Fitting a two-helix binder to a PTS EIIA domain

This site asks a binder to cover greasy valine, phenylalanine and methionine side chains while also satisfying the histidines and charged groups around them. Burying the first kind generally pays, whereas burying the second without a partner costs energy. The target is a PTS EIIA type-1 domain-containing protein from Micrococcales, and the binder is a 75-residue minibinder.

Target sequence: MAAEQTNESNLLAPLAGEVIRIDHVPDPVFAQKMMGEGFGIQEPSSGEIVAPVSGEVTVTTSSKHALGIRTDDGLEVLLHLGIDTVELKGEPFDLESAKHDRVTAGQHLGSMDIDAVRDAGKDPTTIVVVTNSADRLDSLAVQGGRCDAGDVAAAATLRG

Starting binder: NEEKKEILDEIQDILMLIIDKLIKEFRKMMKKVEEEIEESSEEKKEEKEKMRKKFKSKYQINFRGIKELDRLMKQ

Predicted starting complex, target first:
């Protein structure tokens, strides 16, 4: 019968590694949820990057370390490759998406050279945050553990 | 036109660079406060909260600018 339903949306792991809760990311801005609810991928095992959600690309950077996607549900999802990696000026990253492109969850976006990031002295821990989560999310349930790129990493319950 | 789109792209890129710089600056300041406050005190807790509020305000302004530029580029 007709019943009120909570809106739920999955966020995929953008690369293979260990899914961790946002408060375990080793950067206090992300860990304190100052940029929104989210999760991290620690100890990545492959540099292939896939879209964590379907939507329109709304943010790109010349340093190729970050990508923002707006879902049809109105979530604003930011993918941030590594910590302090803006300083690498794009050298280890190859993100193929342009602003206003539409992407499908699990779609190949490009790559991160994990060894180059580590050799430069940077942490390759990758972060996914929902930047408007305070307005749009009731909750985000993070699925801890090892994952492949494209596995479900978190389930968002949209605020109704 | 192409030139207008390129300029808006550059401004948006600069705003994202500012956000990344704010993230690094906040981490440095929080670490400094934690090192100076071996044991928590009410005054030091208030200082951390002021820093969080200041970051949130600056981040929100810059990220709102990023979103507005995205809207303009779609026109």

Every structure and binding outcome here is computed, and none is measured. Each mutant is built on, and compared with, the best design so far, called the incumbent. Edits always refer to binder residues.

We begin with K5->D, L8->Q and K74->R. K5 and L8 have no steady hold on the target, while K74 forms a salt bridge with target E56, rests on H100 and sits near the like-charged R70. The mutant is flagged as probably far looser than the start and is dropped. It has no reliable modelled pose, so contacts cannot identify the cause.

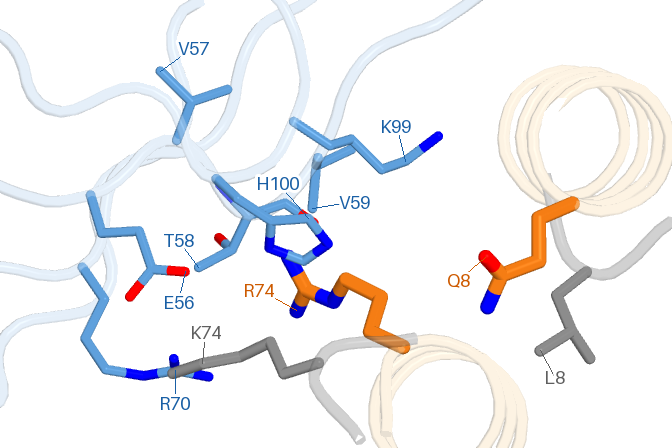
K74->R and L8->Q laid onto the earlier pose near target E56, R70 and H100, with old side chains gray, new ones orange and target residues blue. Only one of the repeated predictions is pictured each time, with dashes for its possible hydrogen bonds; the description keeps to bonds found in a majority of the models.

The next mutant pairs K5->D with D70->V. Binder D70, on helix 2, rests on target T58 and forms a salt bridge with target R70. This variant is predicted to bind far more strongly and becomes the incumbent. D5 makes no steady contact and V70 only grazes target V59, but the interface shifts: binder Q12, I19 and F26 gain packing on target V59, M35 and Q32, respectively, while a few other contacts go. Losing the salt bridge may let the helices settle better, though neither edit is tested alone.

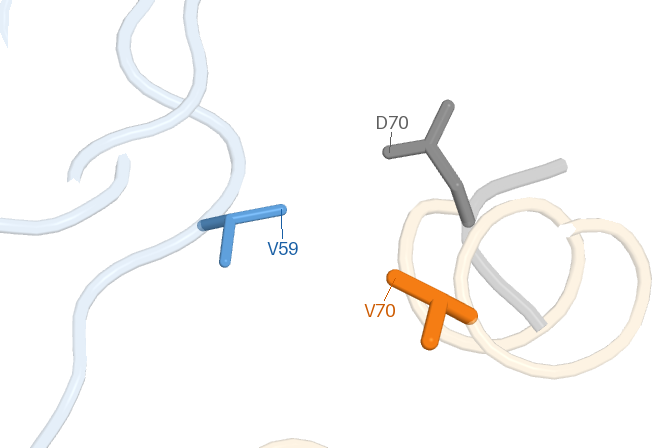
D70->V beside target V59, with the old binder laid onto the new pose.

Now come M30->S, E39->K and K74->R. The first two sit off the interface, and K74 at this point touches target T58 and pairs with E76. With these edits, binding would probably improve, and all three are kept. S30 and K39 stay clear of the target, while R74 keeps T58, loses the salt bridge and approaches target R70. The contacts do not explain the gain.

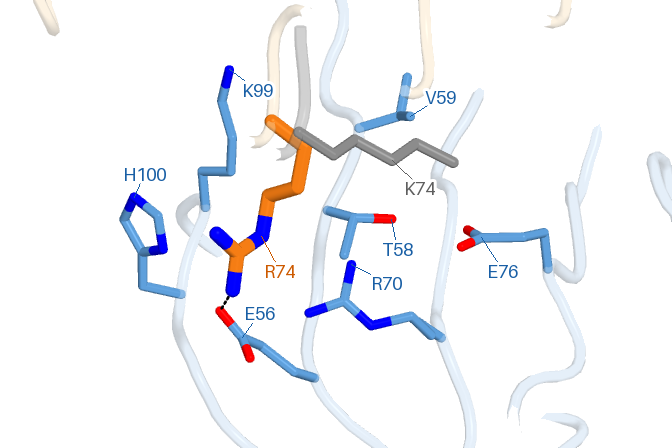
K74->R among target T58, R70 and E76.

M16->I, D20->M and R71->H follow. On helix 1, M16 lies against target V59, T61 and L78, and D20 hydrogen-bonds to target H65 and H80. R71 just brushes target E76. The prediction is much looser binding, with no dependable pose, so the incumbent stays. Methionine cannot reproduce aspartate's bonds to the two histidines, which is one plausible cause.

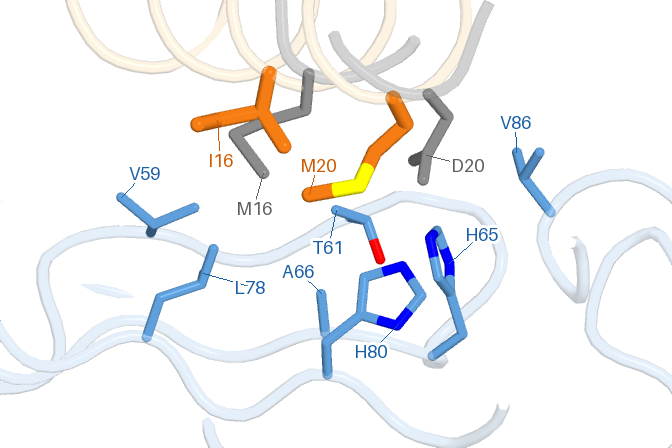
D20->M and M16->I near target V59, T61, H65, L78 and H80.

Another mutant combines L8->Q, away from the interface, with I23->R, where isoleucine packs against target V29 and F30. It is a much weaker predicted binder and is set aside. R23 keeps that packing and adds salt bridges to target D27 and D84. Binder R27 already serves those acids, so a second arginine may just crowd charge beside a greasy patch. L8->Q, present in both losses so far, could also be responsible.

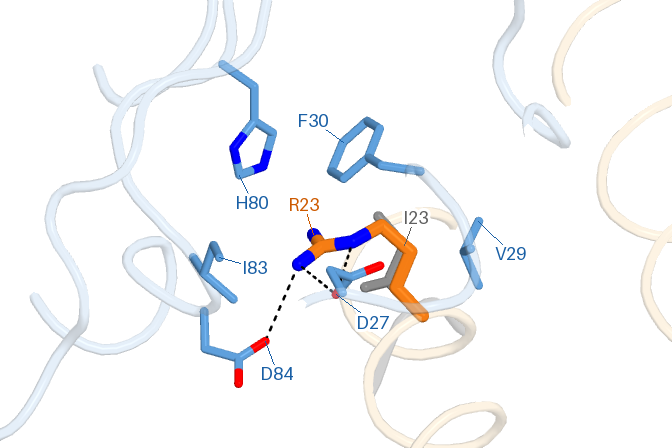
I23->R near target D27, V29, F30 and D84.

K50->E and M51->L change two helix 2 residues with no lasting target contact. Binding would probably be about the same, and the incumbent is retained. The new side chains also stay off the target, which likely explains the indifference.

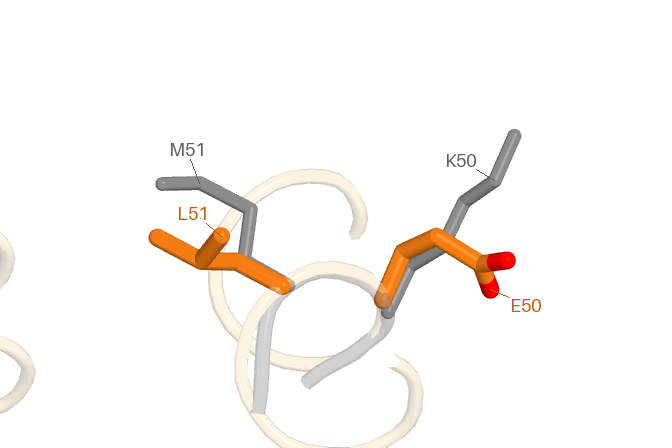
K50->E and M51->L, with no target residue close enough to draw.

Next, M16->I is paired with E68->L. M16 touches target V59, T61 and L78, while E68 has no steady partner. The pair is flagged as probably far looser and is discarded. I16 keeps V59 and T61 but loses L78, and L68 stays off the target. The shorter, branched isoleucine seems to lack methionine's reach, although an indirect effect of E68->L is possible.

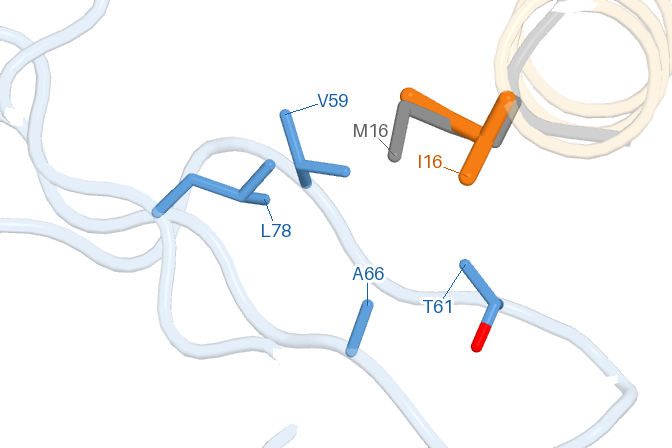
M16->I against target V59, T61 and L78.

D20->L, F26->Y and R71->A alter the partner of the target's histidines, a ring lying on target P28, V29, Q32 and M34, and the light touch on target E76. This variant is expected to bind far more weakly and is not kept. No trustworthy pose emerges. Leucine would leave the histidines without their partner, and tyrosine brings a hydroxyl to a largely nonpolar patch, so either could be at fault.

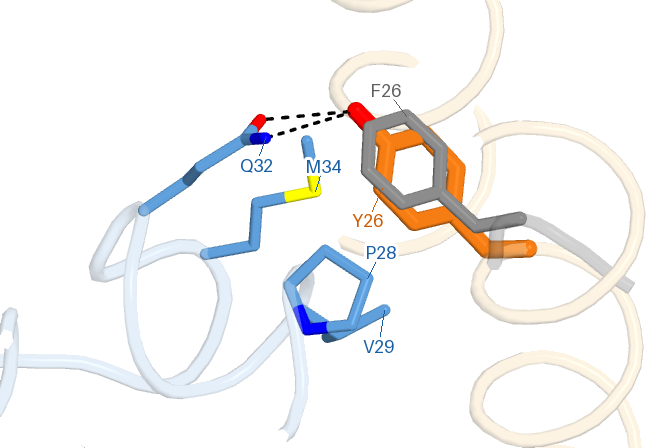
F26->Y near target P28, V29, Q32 and M34.

Then come F26->V, K56->S and R74->H. Binder F26 and K56 both cover target Q32 and M34, and R74 rests on target T58. With these changes, binding would probably be badly compromised, so the incumbent holds. The pose is uncertain, but shrinking two side chains at once plausibly uncovers target M34.

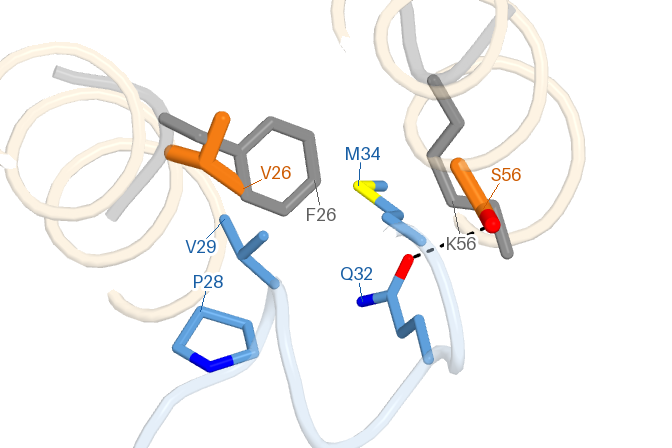
F26->V and K56->S near target P28, V29, Q32 and M34.

D9->Y, R71->H and R74->L replace a salt bridge to target K99 and the contacts with target E76 and T58. The call is probably far looser, and the mutant is dropped. Y9 packs on K99 without pairing its charge, H71 loses touch, and L74 settles against target V59, E76 and T131. Meanwhile binder M16 comes off target V59 and L78. The new packing apparently fails to repay these losses.

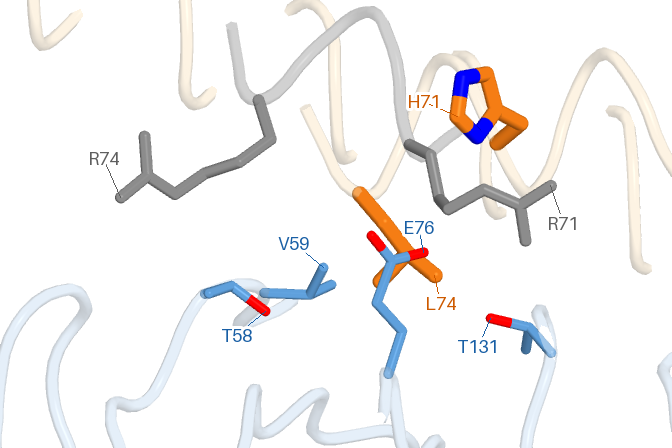
R74->L and R71->H near target T58, V59, E76 and T131, with the old binder laid onto the new pose.

D9->G, K24->F and R27->I each act on a charge pair: binder D9 with target K99, binder K24 with target E87, and binder R27 with target D27 and D84. The variant is a far weaker predicted binder, lacks a credible pose and is rejected. None of the replacements can form a salt bridge, and glycine may also loosen the helix.

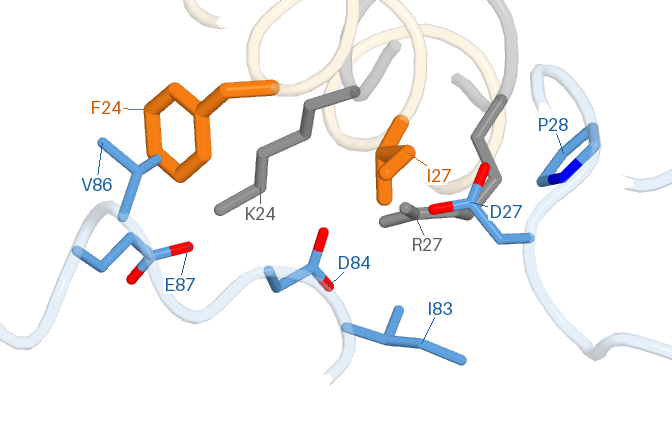
R27->I and K24->F near target D27, D84 and E87.

M16->K and K24->N change the methionine on target V59, T61 and L78 and the lysine paired with target E87. Binding would probably suffer severely, and the incumbent remains. Without a reliable pose, we can only infer that a charge sits poorly in the methionine's greasy niche, or that the salt bridge is missed.

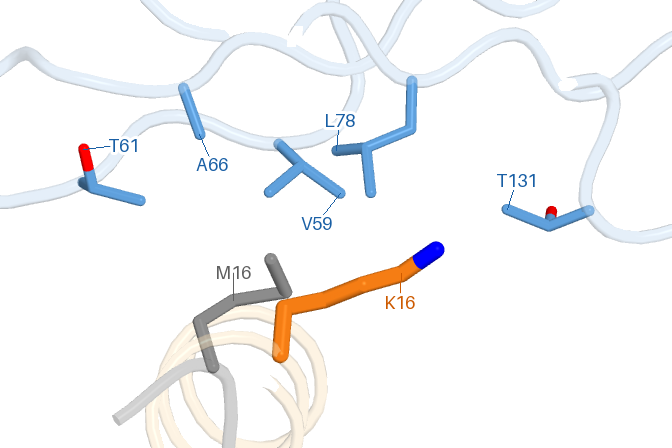
M16->K near target V59, T61 and L78.

Q12->I and D13->Q edit neighbors on helix 1. Q12 hydrogen-bonds to the target's T58 backbone and to K99, and D13 to both backbone and side chain of target S62. These are flagged as probably much looser and are left behind. I12 keeps only its packing on target V59. Q13 bonds to the backbone of target T60 and S62 and touches T61, but loses the serine side chain. This polar edge seems to need closely matched hydrogen bonds.

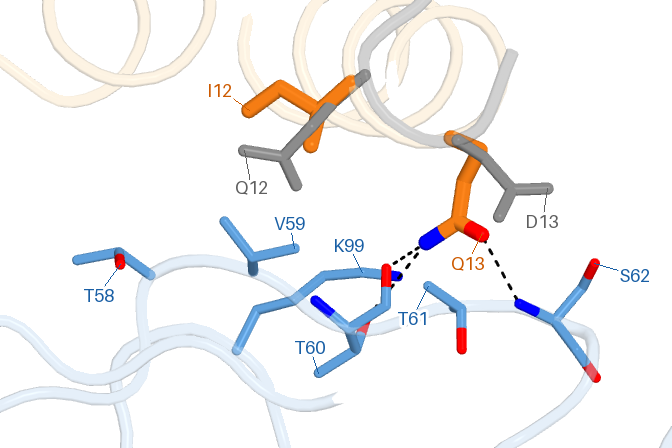
D13->Q and Q12->I along target T58, V59, T60, S62 and K99.

D9->T, I23->R and Y59->N replace the residues contacting target K99, the V29 and F30 patch, and M34, respectively. The variant is predicted to be far weaker and goes no further. No pose is dependable, and since each edit removes a charge pair or a nonpolar surface, any could contribute.

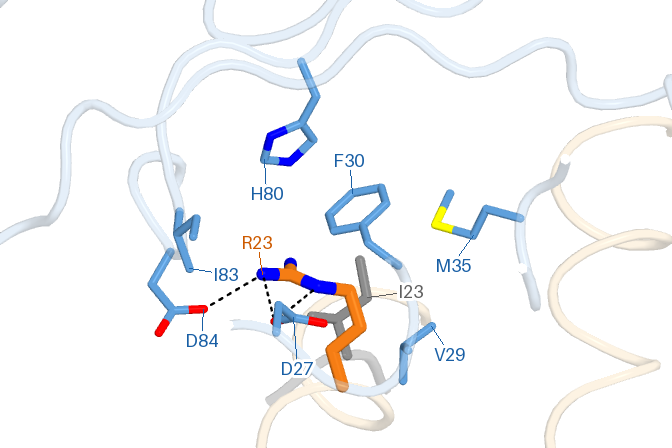
I23->R beside target D27, V29, F30 and D84.

Consider R27->L, K56->Y and F63->A. R27 bridges target D27 and D84, K56 lies on target Q32 and M34, and F63 covers target V29, M34 and M35. Binding would probably be greatly impaired, so the incumbent stands. The model finds no convincing pose. Leucine would abandon two acids, and alanine would likely leave a gap where the ring sat.

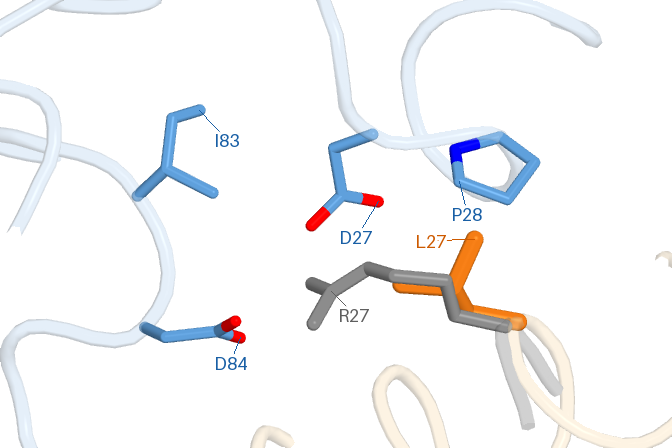
R27->L near target D27, P28 and D84.

K32->I and M73->I change one residue on each helix, neither in steady contact with the target. The mutant is flagged as probably tighter and becomes the incumbent. Neither isoleucine engages the target. They might steady the binder's own fold, but the contacts offer no explanation.

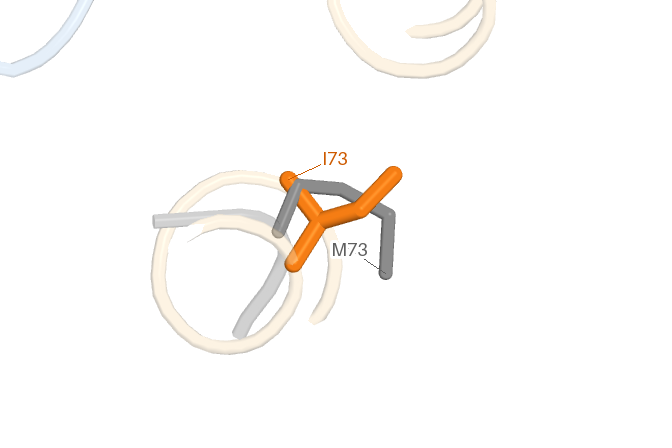
M73->I, with no target residue close enough to draw.

M16->I and I23->R now appear together, replacing the residues on target V59, T61 and L78 and on target V29 and F30. This variant is a much weaker predicted binder and is discarded. I16 again misses L78, and R23 again pairs with target D27 and D84, while binder D13 and D20 lose packing on target S62 and H65. Every mutant carrying either edit fares badly, suggesting that the original hydrophobic side chains fit better.

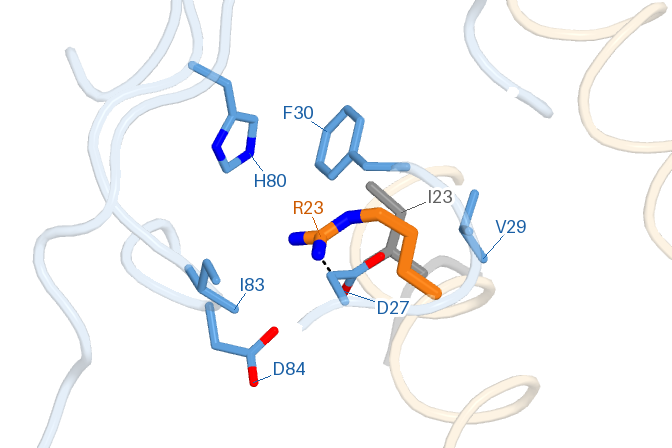
I23->R among target D27, V29, F30 and D84.

The best design carries K5->D, M30->S, K32->I, E39->K, D70->V, M73->I and K74->R. It has a confidently modelled interface and is predicted to bind far better than the start.

Final binder: NEEKDEILDEIQDILMLIIDKLIKEFRKMSKIVEEEIEKSSEEKKEEKEKMRKKFKSKYQINFRGIKELVRLIRQ

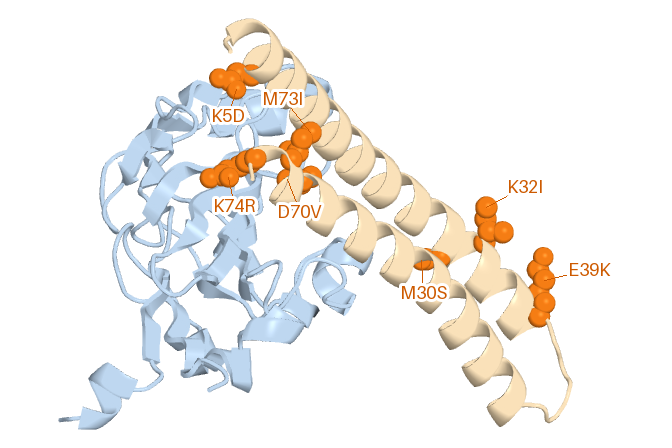
The whole final complex, with the target pale blue, the binder pale orange and side chains that differ from the start as orange spheres.

The predictions favor a hydrophobic center supplied by both helices. They prefer a long, flexible methionine at binder position 16 to reach target L78, isoleucine at 23 against target V29 and F30, and aromatic rings at 26, 59 and 63 around target M34. Binder I19 and K67 cover target M35, and binder K56 adds packing on target M34.

The favored polar contacts come mostly from helix 1: binder D9 and Q12 for target K99, D13 for target S62, D20 for target H65 and H80, K24 for target E87, and R27 for target D27 and D84. The predictions discourage putting charge at 16 or 23, shrinking the aromatics, or trading these polar partners for greasy ones. Because edits always came in groups, these preferences are inferences. The predicted gains all come from the margins or off the interface, with the central side chains left intact.